# Nanobody substitutions against a fungal glutathione S-transferase

The nanobody covers a largely helical surface of a glutathione S-transferase from leotiomyceta, where aromatic side chains lie among lysines and glutamates, with loops and a strand completing the site. All structures here are predicted, and every verdict on binding is computed from their interfaces rather than measured.

Target sequence: MPKQTIKPLLLHAHEAGPNPFKIAMALEFLKIPYDVKMWEFGNDPHKGVLGAAFLKINENGRVPALEDPNTGVVSWESGAIMNYLRRVYDKDGLLGPKSSSEQDIVDFEKWEQFLLTTLGPMTGQVNWYQNYNTTKNEDALNRYREQAIRFYGTFEKQLRRSGGETVLGGSRVTSVDLHFQAWVKKHEFAGLSLEDCPLVKQWLARISSLPQVRAAYKKLEDAPRAGE

Starting nanobody: EVQLVESGGGLVQPGGSLTLSCAASGFTVSKAIMAWYRQAPGKKRELVAFIGTSGSTNYMDSVKGRFTISRDNAKNSVYLQMNSLRAEDTAVYYCAAVRLTDTETSWGQGTLVTVSS

The predicted pose of the binder on its target:
């Protein structure tokens, strides 16, 4: 076989977790062949992310995780995985910064980090207190909701500056858009409204309609389950 | 075209039982997160229970042990068995579907459950 034949990568995911969809979307944009394995929450030894089978892949018991049989690399944390894919599989910079200027690189990185450390986690906490907690805690829920709304406002302002098509501006989707799409899509299930963020709403509809995004979501929808 | 049609609501005495049904069309229930929500008068709609594509279930603390969500893939339907009903369970109950390929949740029209004291 030619050295450039790529064996499919293996993406580990869960239906309710937004972070694996970032990676599936990146793989679709980069045209990298991949398979998906769907895991459950919980500690079932063969099906659960806290079970023995999955903990051998990621000791932290979370998805996504990615196994690359072409390099032997196993990675977890959606940010680390995304950066790995960009370094190894995105030689043309399809998903990267606008240019090699330091300002363009920092703009890419700061919005990536904003999603990873701020908007994503706050949306996740709202989602947890709204939909998963076993004891109602309105004080915590209200605090996280107010913070999430504030940070959606920050994203709205950025889309105004960027022209509204992508997070960083112009029509070219980057991995930053993929990071944001996965979490912003969760807003409704988390009980958050975009009515005060019309540019975010329009951006979400646009990014979600892209063929690569639709293919990624379809791929995960159809994926086989772990332990079966 | 996605449709969710709830049924089985009605008047029941405290301590009684009721089974809600949700018939789905336009998609396969096993490929969506299926949920029951409720909205009491003057209150926000709240999640009651959901069942994931794997069949895994989750319940709000106030109904845990009393309510059971289930799915019948052959009938493309989802159910909520409600036991030990209390006055505070009085609400309009909505079936909802969260599909991975959709940006918005699909909702049924609701079915009224009244628990009279």
């Amino acid at each position: 076989m030619p050295k450039q034949t790529i064996k499919p990568l293996l993406l580990h995911a869960h239906e309710a977790g937004p972070n694996p969809f970032k990676i599936a979307m990146a793989l679709e944009f980069l045209k990298i062949p991949y398979d998906v394995k769907m895991w459950e929450f919980g500690n079932d030894p063969h099906k659960g992310v806290l079970g023995a089978a999955f903990l051998k892949i990621n000791e932290n018991g979370r998805v996504p995780a990615l196994e690359d049989p072409n390099t032997g690399v196993v990675s977890w944390e959606s940010g680390a995985i995304m950066n790995y894919l960009r370094r190894v599989y995105d030689k043309d910079g399809l998903l990267g910064p606008k240019s090699s200027s330091e300002q363009d690189i920092v703009d890419f990185e700061k919005w990536e980090q904003f999603l990873l450390t701020t908007l994503g986690p706050m949306t996740g906490q709202v989602n947890w207190y709204q939909n998963y907690n076993t004891t109602k805690n309105e004080d915590a829920l209200n605090r996280y909701r107010e913070q999430a709304i504030r940070f959606y406002g920050t994203f709205e302002k950025q889309l105004r500056r960027s022209g509204g098509e992508t997070v960083l501006g112009g029509s070219r989707v980057t991995s930053v858009d993929l990071h944001f799409q996965a979490w912003v899509k969760k807003h409704e299930f988390a009980g958050l409204s975009l009515e005060d963020c019309p540019l975010v709403k329009q951006w979400l509809a646009r990014i979600s309609s892209l063929p690569q995004v639709r293919a990624a979501y379809k791929k995960l929808e159809d994926a086989p389950r772990a332990g079966e | 075209e996605v449709q969710l049609v709830e049924s089985g609501g009605g008047l029941v005495q405290p301590g009684g039982s009721l089974t809600l049904s949700c018939a789905a069309s336009g998609f396969t229930v096993s490929k969506a997160i299926m949920a029951w929500y409720r909205q009491a008068p003057g209150k926000k709609r709240e999640l009651v229970a959901f069942i994931g594509t794997s069949g895994s279930t989750n319940y709000m603390d106030s109904v845990k042990g009393r309510f059971t969500i289930s799915r019948d893939n052959a009938k493309n339907s989802v159910y909520l068995q409600m036991n030990s009903l209390r006055a505070e369970d009085t609400a309009v109950y909505y079936c909802a579907a969260v599909r991975l390929t959709d940006t918005e949740t699909s909702w049924g029209q609701g079915t009224l459950v009244t628990v009279s004291s």

Numbering is sequential along each chain, not by an antibody scheme. Each round modifies the template, meaning the best design so far, within the nanobody's binding loops, CDR1 to CDR3.

## Round 1: Ser54Arg

Ser54Arg in CDR2 underperforms the template in silico. Serine rests against target Arg225, whereas the variant has no reliable pose. Repulsion between the two arginines is a plausible cause.

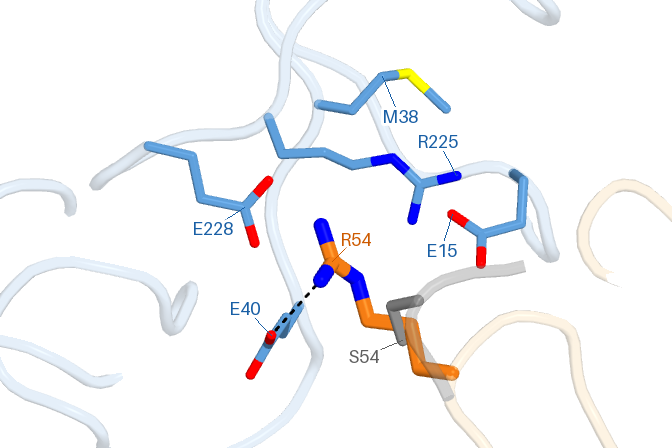
Ser54Arg is shown with the old side chain gray, the new one orange, and target residues, including Glu40 and Arg225, blue. Each close-up shows one of several predicted models, with close polar atoms joined by dashes; some don't hold up in repeat predictions, and the text doesn't count them.

## Round 2: Phe50Val and Asp102Ser

Together, Phe50Val in CDR2 and Asp102Ser in CDR3 are predicted to diminish binding sharply. In the template, Phe50 lies against target Tyr132 and Asp102 makes a backbone hydrogen bond to target Lys185. The variant cannot be placed confidently; losing the aromatic contact may matter, but either substitution could be responsible.

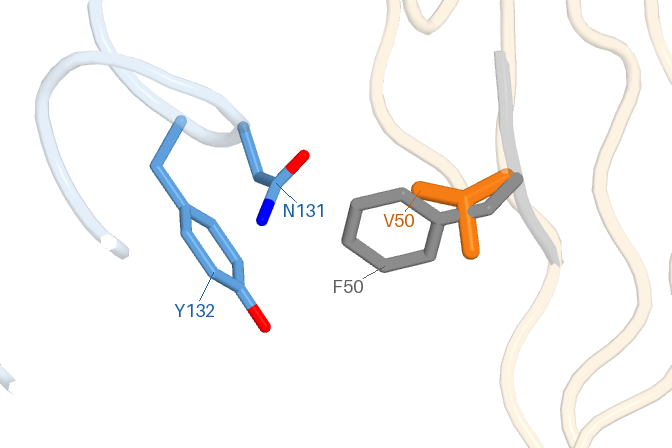
Phe50Val is overlaid on the template's pose beside target Asn131 and Tyr132.

## Round 3: Phe50Leu and Asp102Lys

The variant with Phe50Leu and Asp102Lys is expected to be a weaker binder. Its pose is uncertain. Leucine offers target Tyr132 no ring, and lysine brings positive charge near target Lys185, so both may contribute.

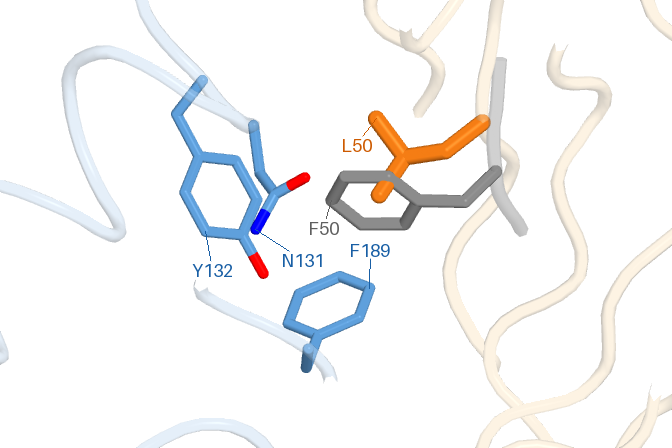
Phe50Leu appears with target Asn131, Tyr132 and Phe189.

## Round 4: Ile33Arg and Asp102Glu

Combining Ile33Arg in CDR1 with Asp102Glu is predicted to be strongly deleterious. Ile33 only grazes target Glu15, and Asp102 bonds to target Lys185. Arginine might be too bulky here despite the nearby acid, but no dependable pose is available to check this.

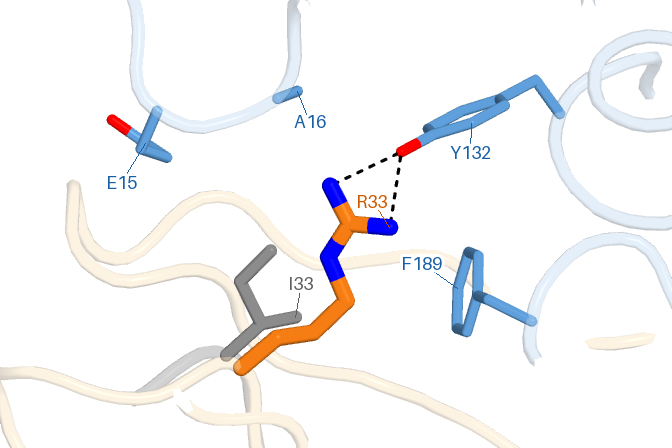
Ile33Arg is drawn among target Glu15, Ala16, Tyr132 and Phe189.

## Round 5: Arg99Glu

Arg99Glu in CDR3 underperforms by a wide margin in silico. Arg99 has only marginal contact with target Lys185, and the variant's placement is unresolved. The contacts do not explain so large a loss.

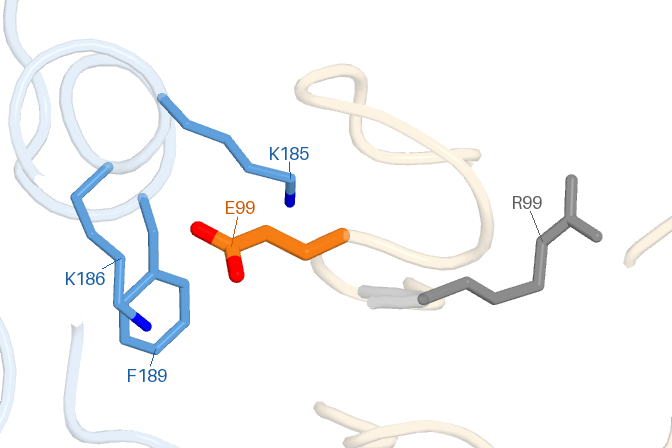
Arg99Glu is superimposed on the template's pose near target Lys185, Lys186 and Phe189.

## Round 6: Phe50Tyr and Thr101Ala

Phe50Tyr with Thr101Ala in CDR3 is predicted to diminish binding. Tyrosine adds a hydroxyl to the ring that meets target Tyr132, while alanine trims the side chain that meets target Tyr217. The variant lacks a trustworthy pose, and the two effects cannot be separated.

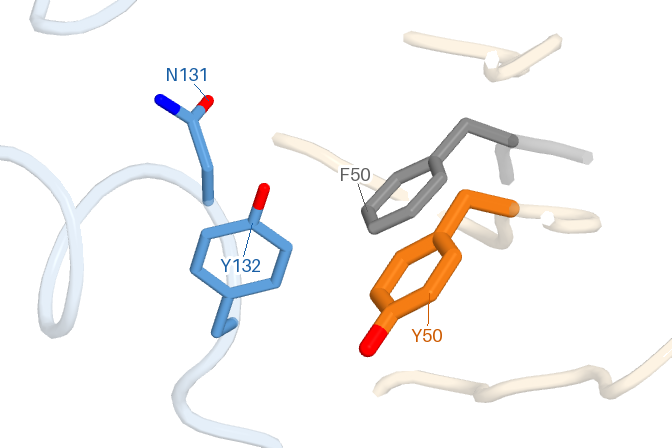
Phe50Tyr sits beside target Asn131 and Tyr132.

## Round 7: Leu100Phe

Leu100Phe in CDR3 is predicted to boost binding and enters the template. Leucine touches target Phe21 and Glu221 and makes a backbone hydrogen bond to target Lys185. Phenylalanine no longer shows that bond, but keeps both packing partners and also reaches target Glu15, Met38, Tyr217 and Leu220. The larger, flat ring probably fills this partly hydrophobic pocket more completely.

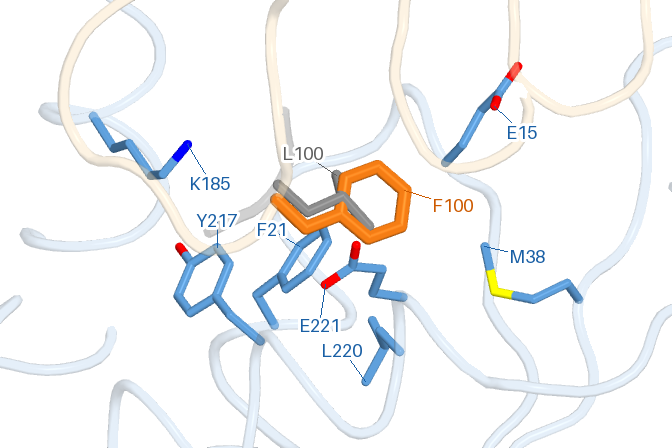
Leu100Phe is shown with target Glu15, Phe21, Met38, Lys185, Tyr217, Leu220 and Glu221.

## Round 8: Ser54Arg and Ser56Ala

With Ser54Arg and Ser56Ala in CDR2, the nanobody is expected to be a much weaker binder. In this template Ser54 rests on target Glu40, and Ser56 brushes target Glu15. No convincing pose emerges. Since Ser54Arg underperforms alone in round 1, it is the likelier cause.

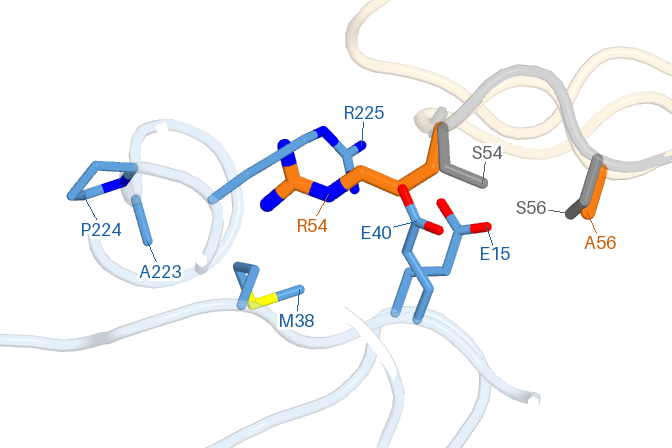
Ser54Arg and Ser56Ala are overlaid on the template's pose near target Glu15, Glu40 and Arg225.

## Round 9: Phe100Gly

Phe100Gly is predicted to be highly deleterious. It removes the ring lodged among target Phe21, Met38, Tyr217 and Leu220, and the variant cannot be positioned reliably. An emptied pocket is the likely reason, perhaps compounded by a more flexible loop.

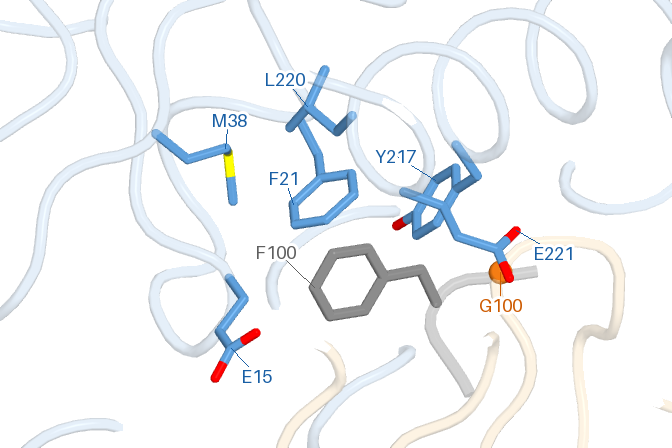
Phe100Gly appears with target Phe21, Met38, Tyr217 and Leu220.

## Round 10: Asn58Gln and Asp102Thr

Asn58Gln in CDR2, paired with Asp102Thr, greatly underperforms in silico. Asn58 lightly touches target Asn131 and Tyr132, while Asp102 has its backbone bond to target Lys185. The new contacts are uncertain, so the cost could lie in the longer amide, the lost negative charge or both.

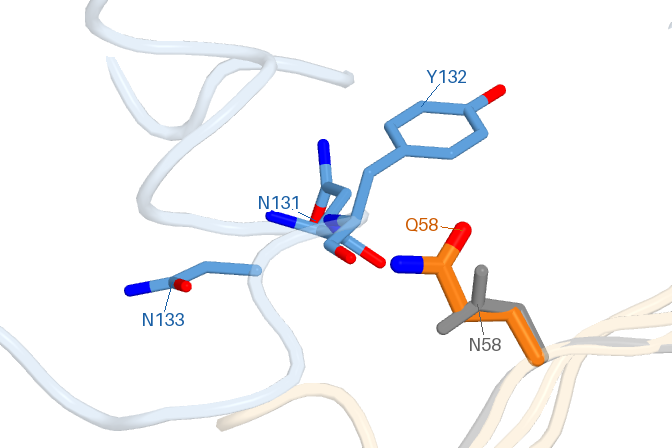
Asn58Gln is superimposed on the template's pose beside target Asn131, Tyr132 and Asn133.

## Round 11: Ser54Arg

Ser54Arg alone, now on the Phe100 template, is predicted to diminish binding severely. Serine's contact with target Glu40 gives way to an unresolved pose, and the loss in round 8 evidently does not require Ser56Ala. Crowding or repulsion from target Arg225 may outweigh any attraction to the glutamate.

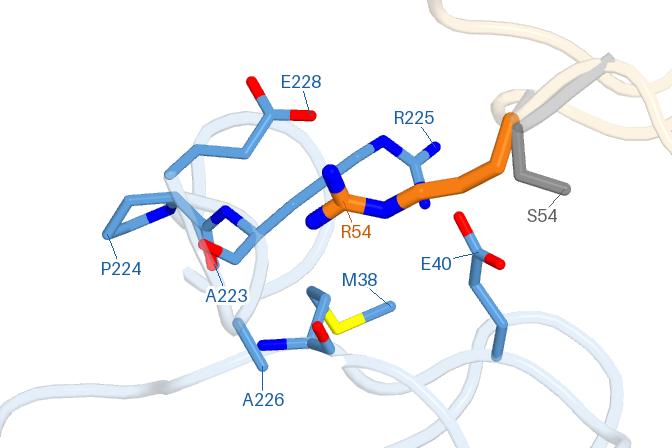
Ser54Arg is laid onto the template's pose near target Met38, Glu40 and Arg225.

## Round 12: Phe100Ala and Glu104Asp

A far weaker binder is expected from Phe100Ala with Glu104Asp in CDR3. Alanine still meets target Phe21 and Tyr217 but loses target Glu15, Met38, Leu220 and Glu221. Where Glu104 skims target Glu188, Asp104 puts a like charge close to it. Both changes look unfavorable, and the lost packing agrees with round 9.

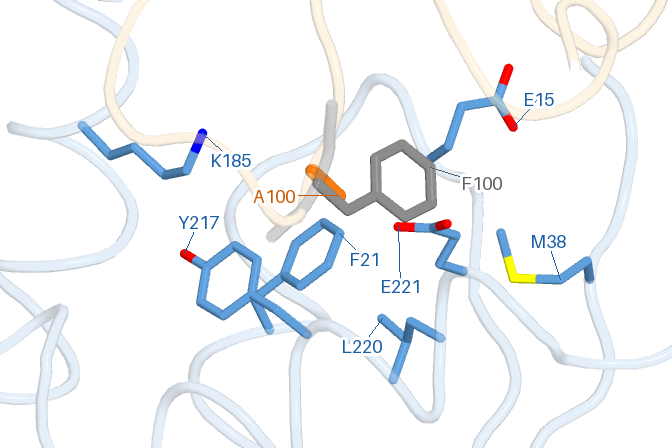
Phe100Ala is drawn with target Phe21, Met38, Tyr217, Leu220 and Glu221.

## Round 13: Gly52Phe

Gly52Phe in CDR2 is predicted to be neutral, so the template keeps glycine. Glycine scarcely reaches target Glu15, whereas the ring contacts target His14, Glu15, Ala16, Phe41 and Tyr132. Nanobody Asp61 also gains a backbone-to-backbone hydrogen bond with target Thr134. Why these additions bring no advantage is unclear.

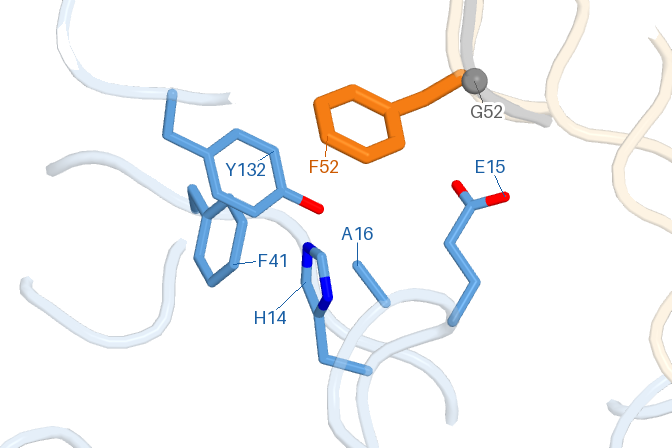
Gly52Phe is shown among target His14, Glu15, Ala16, Phe41 and Tyr132.

## Round 14: Phe50Ile and Asn58Lys

Phe50Ile with Asn58Lys underperforms in silico. In this template Phe50 lies against target Asn131, Tyr132 and Phe189, of which isoleucine only grazes the first. Lys58 sits more closely against target Tyr132 than asparagine does, and nanobody Asp61 gains a backbone bond with target Thr134. These gains seem not to replace the ring, although neither substitution is tested alone.

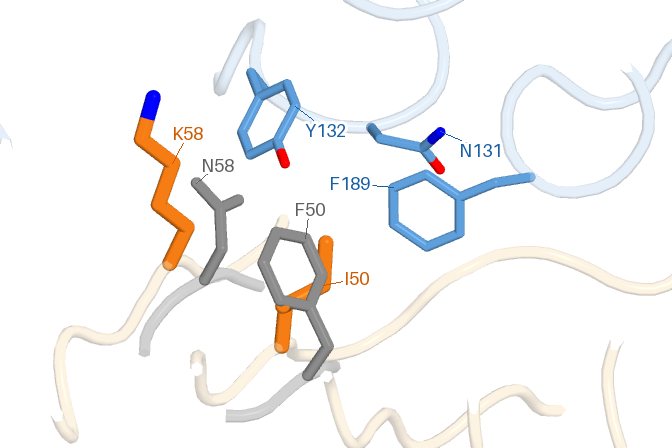
Phe50Ile and Asn58Lys appear with target Asn131, Tyr132 and Phe189.

## Round 15: Lys31Arg and Phe50Arg

Lys31Arg in CDR1 plus Phe50Arg is predicted to be very deleterious. Lys31 forms a salt bridge with target Asp222, touches target Glu221 and lies near the like charge of target Lys218. The variant has no credible pose. Arginine preserves the charge at position 31, so replacing the aromatic Phe50 is the more suspect change, though this is unproven.

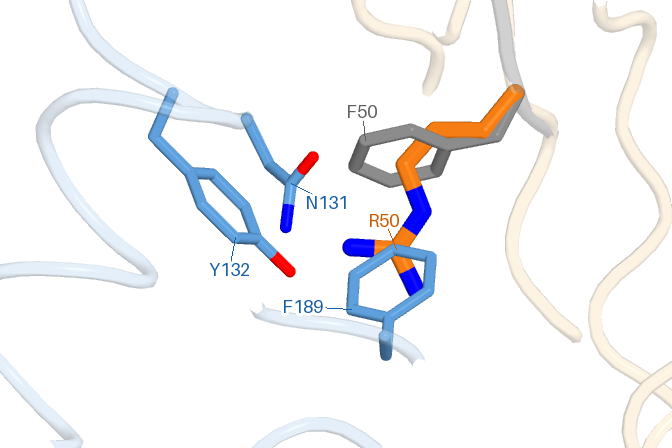
Phe50Arg is overlaid on the template's pose beside target Asn131, Tyr132 and Phe189.

## Round 16: Asp102Glu and Thr103Leu

Asp102Glu with Thr103Leu in CDR3 outperforms the template in silico, and both are carried forward. Glu102 retains the negative charge and the backbone bond to target Lys185. Thr103 only skirts target Lys185, Glu188 and Ser208, whereas leucine settles against target Lys185, Leu204, Ala205 and Ser208. Covering this partly nonpolar helical patch plausibly helps, but the gain belongs to the pair.

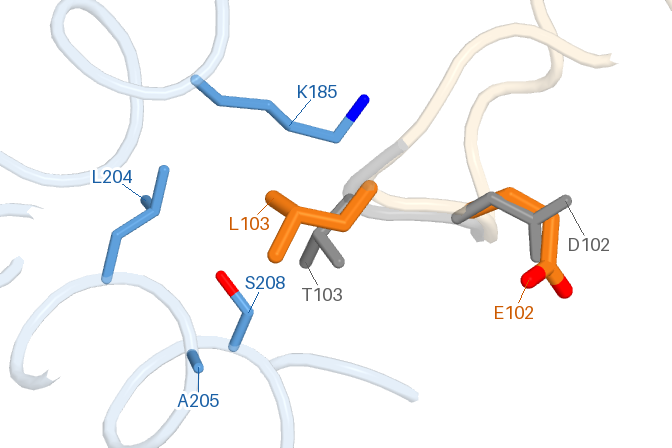
Thr103Leu and Asp102Glu are shown with target Lys185, Leu204, Ala205 and Ser208.

## Round 17: Thr53Ser

Thr53Ser in CDR2 is predicted to diminish binding. Serine keeps the hydroxyl's hydrogen bonds to target Glu15 and Arg225, but loses packing on the former and the backbone bond to the latter. Threonine's methyl group may both supply contact and steady the loop. A new contact between nanobody Asp61 and target Thr135 apparently does not compensate.

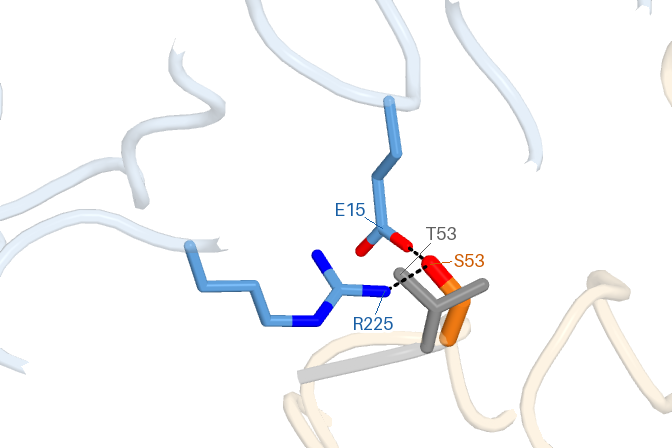
Thr53Ser is drawn beside target Glu15 and Arg225.

## Leu100Phe, Asp102Glu and Thr103Leu together

The best design is the round 16 template, which carries these three substitutions and far outperforms the starting nanobody in silico. Its interface is predicted with moderate confidence.

Final nanobody: EVQLVESGGGLVQPGGSLTLSCAASGFTVSKAIMAWYRQAPGKKRELVAFIGTSGSTNYMDSVKGRFTISRDNAKNSVYLQMNSLRAEDTAVYYCAAVRFTELETSWGQGTLVTVSS

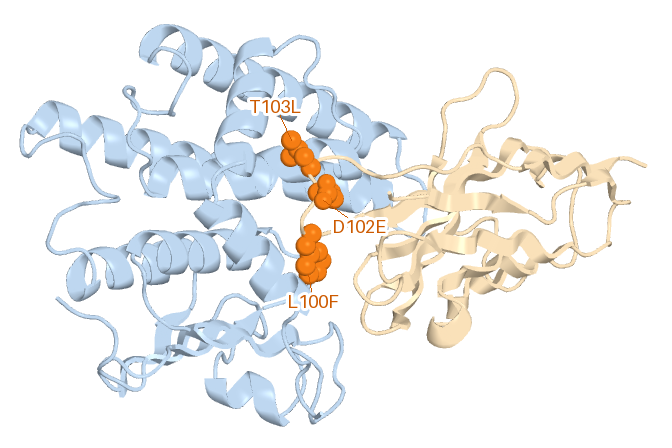
The whole final complex shows the target in pale blue and the nanobody in pale orange, with side chains that differ from the start as orange spheres.

## What this target wants from a binder

The predictions favor a CDR3 with substantial nonpolar side chains. The clearest case is phenylalanine at position 100, in the pocket around target Phe21, Met38 and Leu220. Leucine at 103, against target Leu204 and Ala205, is favored together with glutamate at 102 near target Lys185.

In CDR2, the predictions prefer threonine at 53, bonding to target Glu15 and Arg225, and a small serine over arginine at 54. Phenylalanine at 50, against target Tyr132, and an acid at 102 also seem worth keeping: every variant lacking either underperforms, although always with a second substitution present.

The predictions argue against shrinking position 100 or reversing the charge of nanobody Arg99. Contacts alone are an incomplete guide, since Arg99 matters while hardly touching the target, and a ring at position 52 adds packing without any predicted benefit.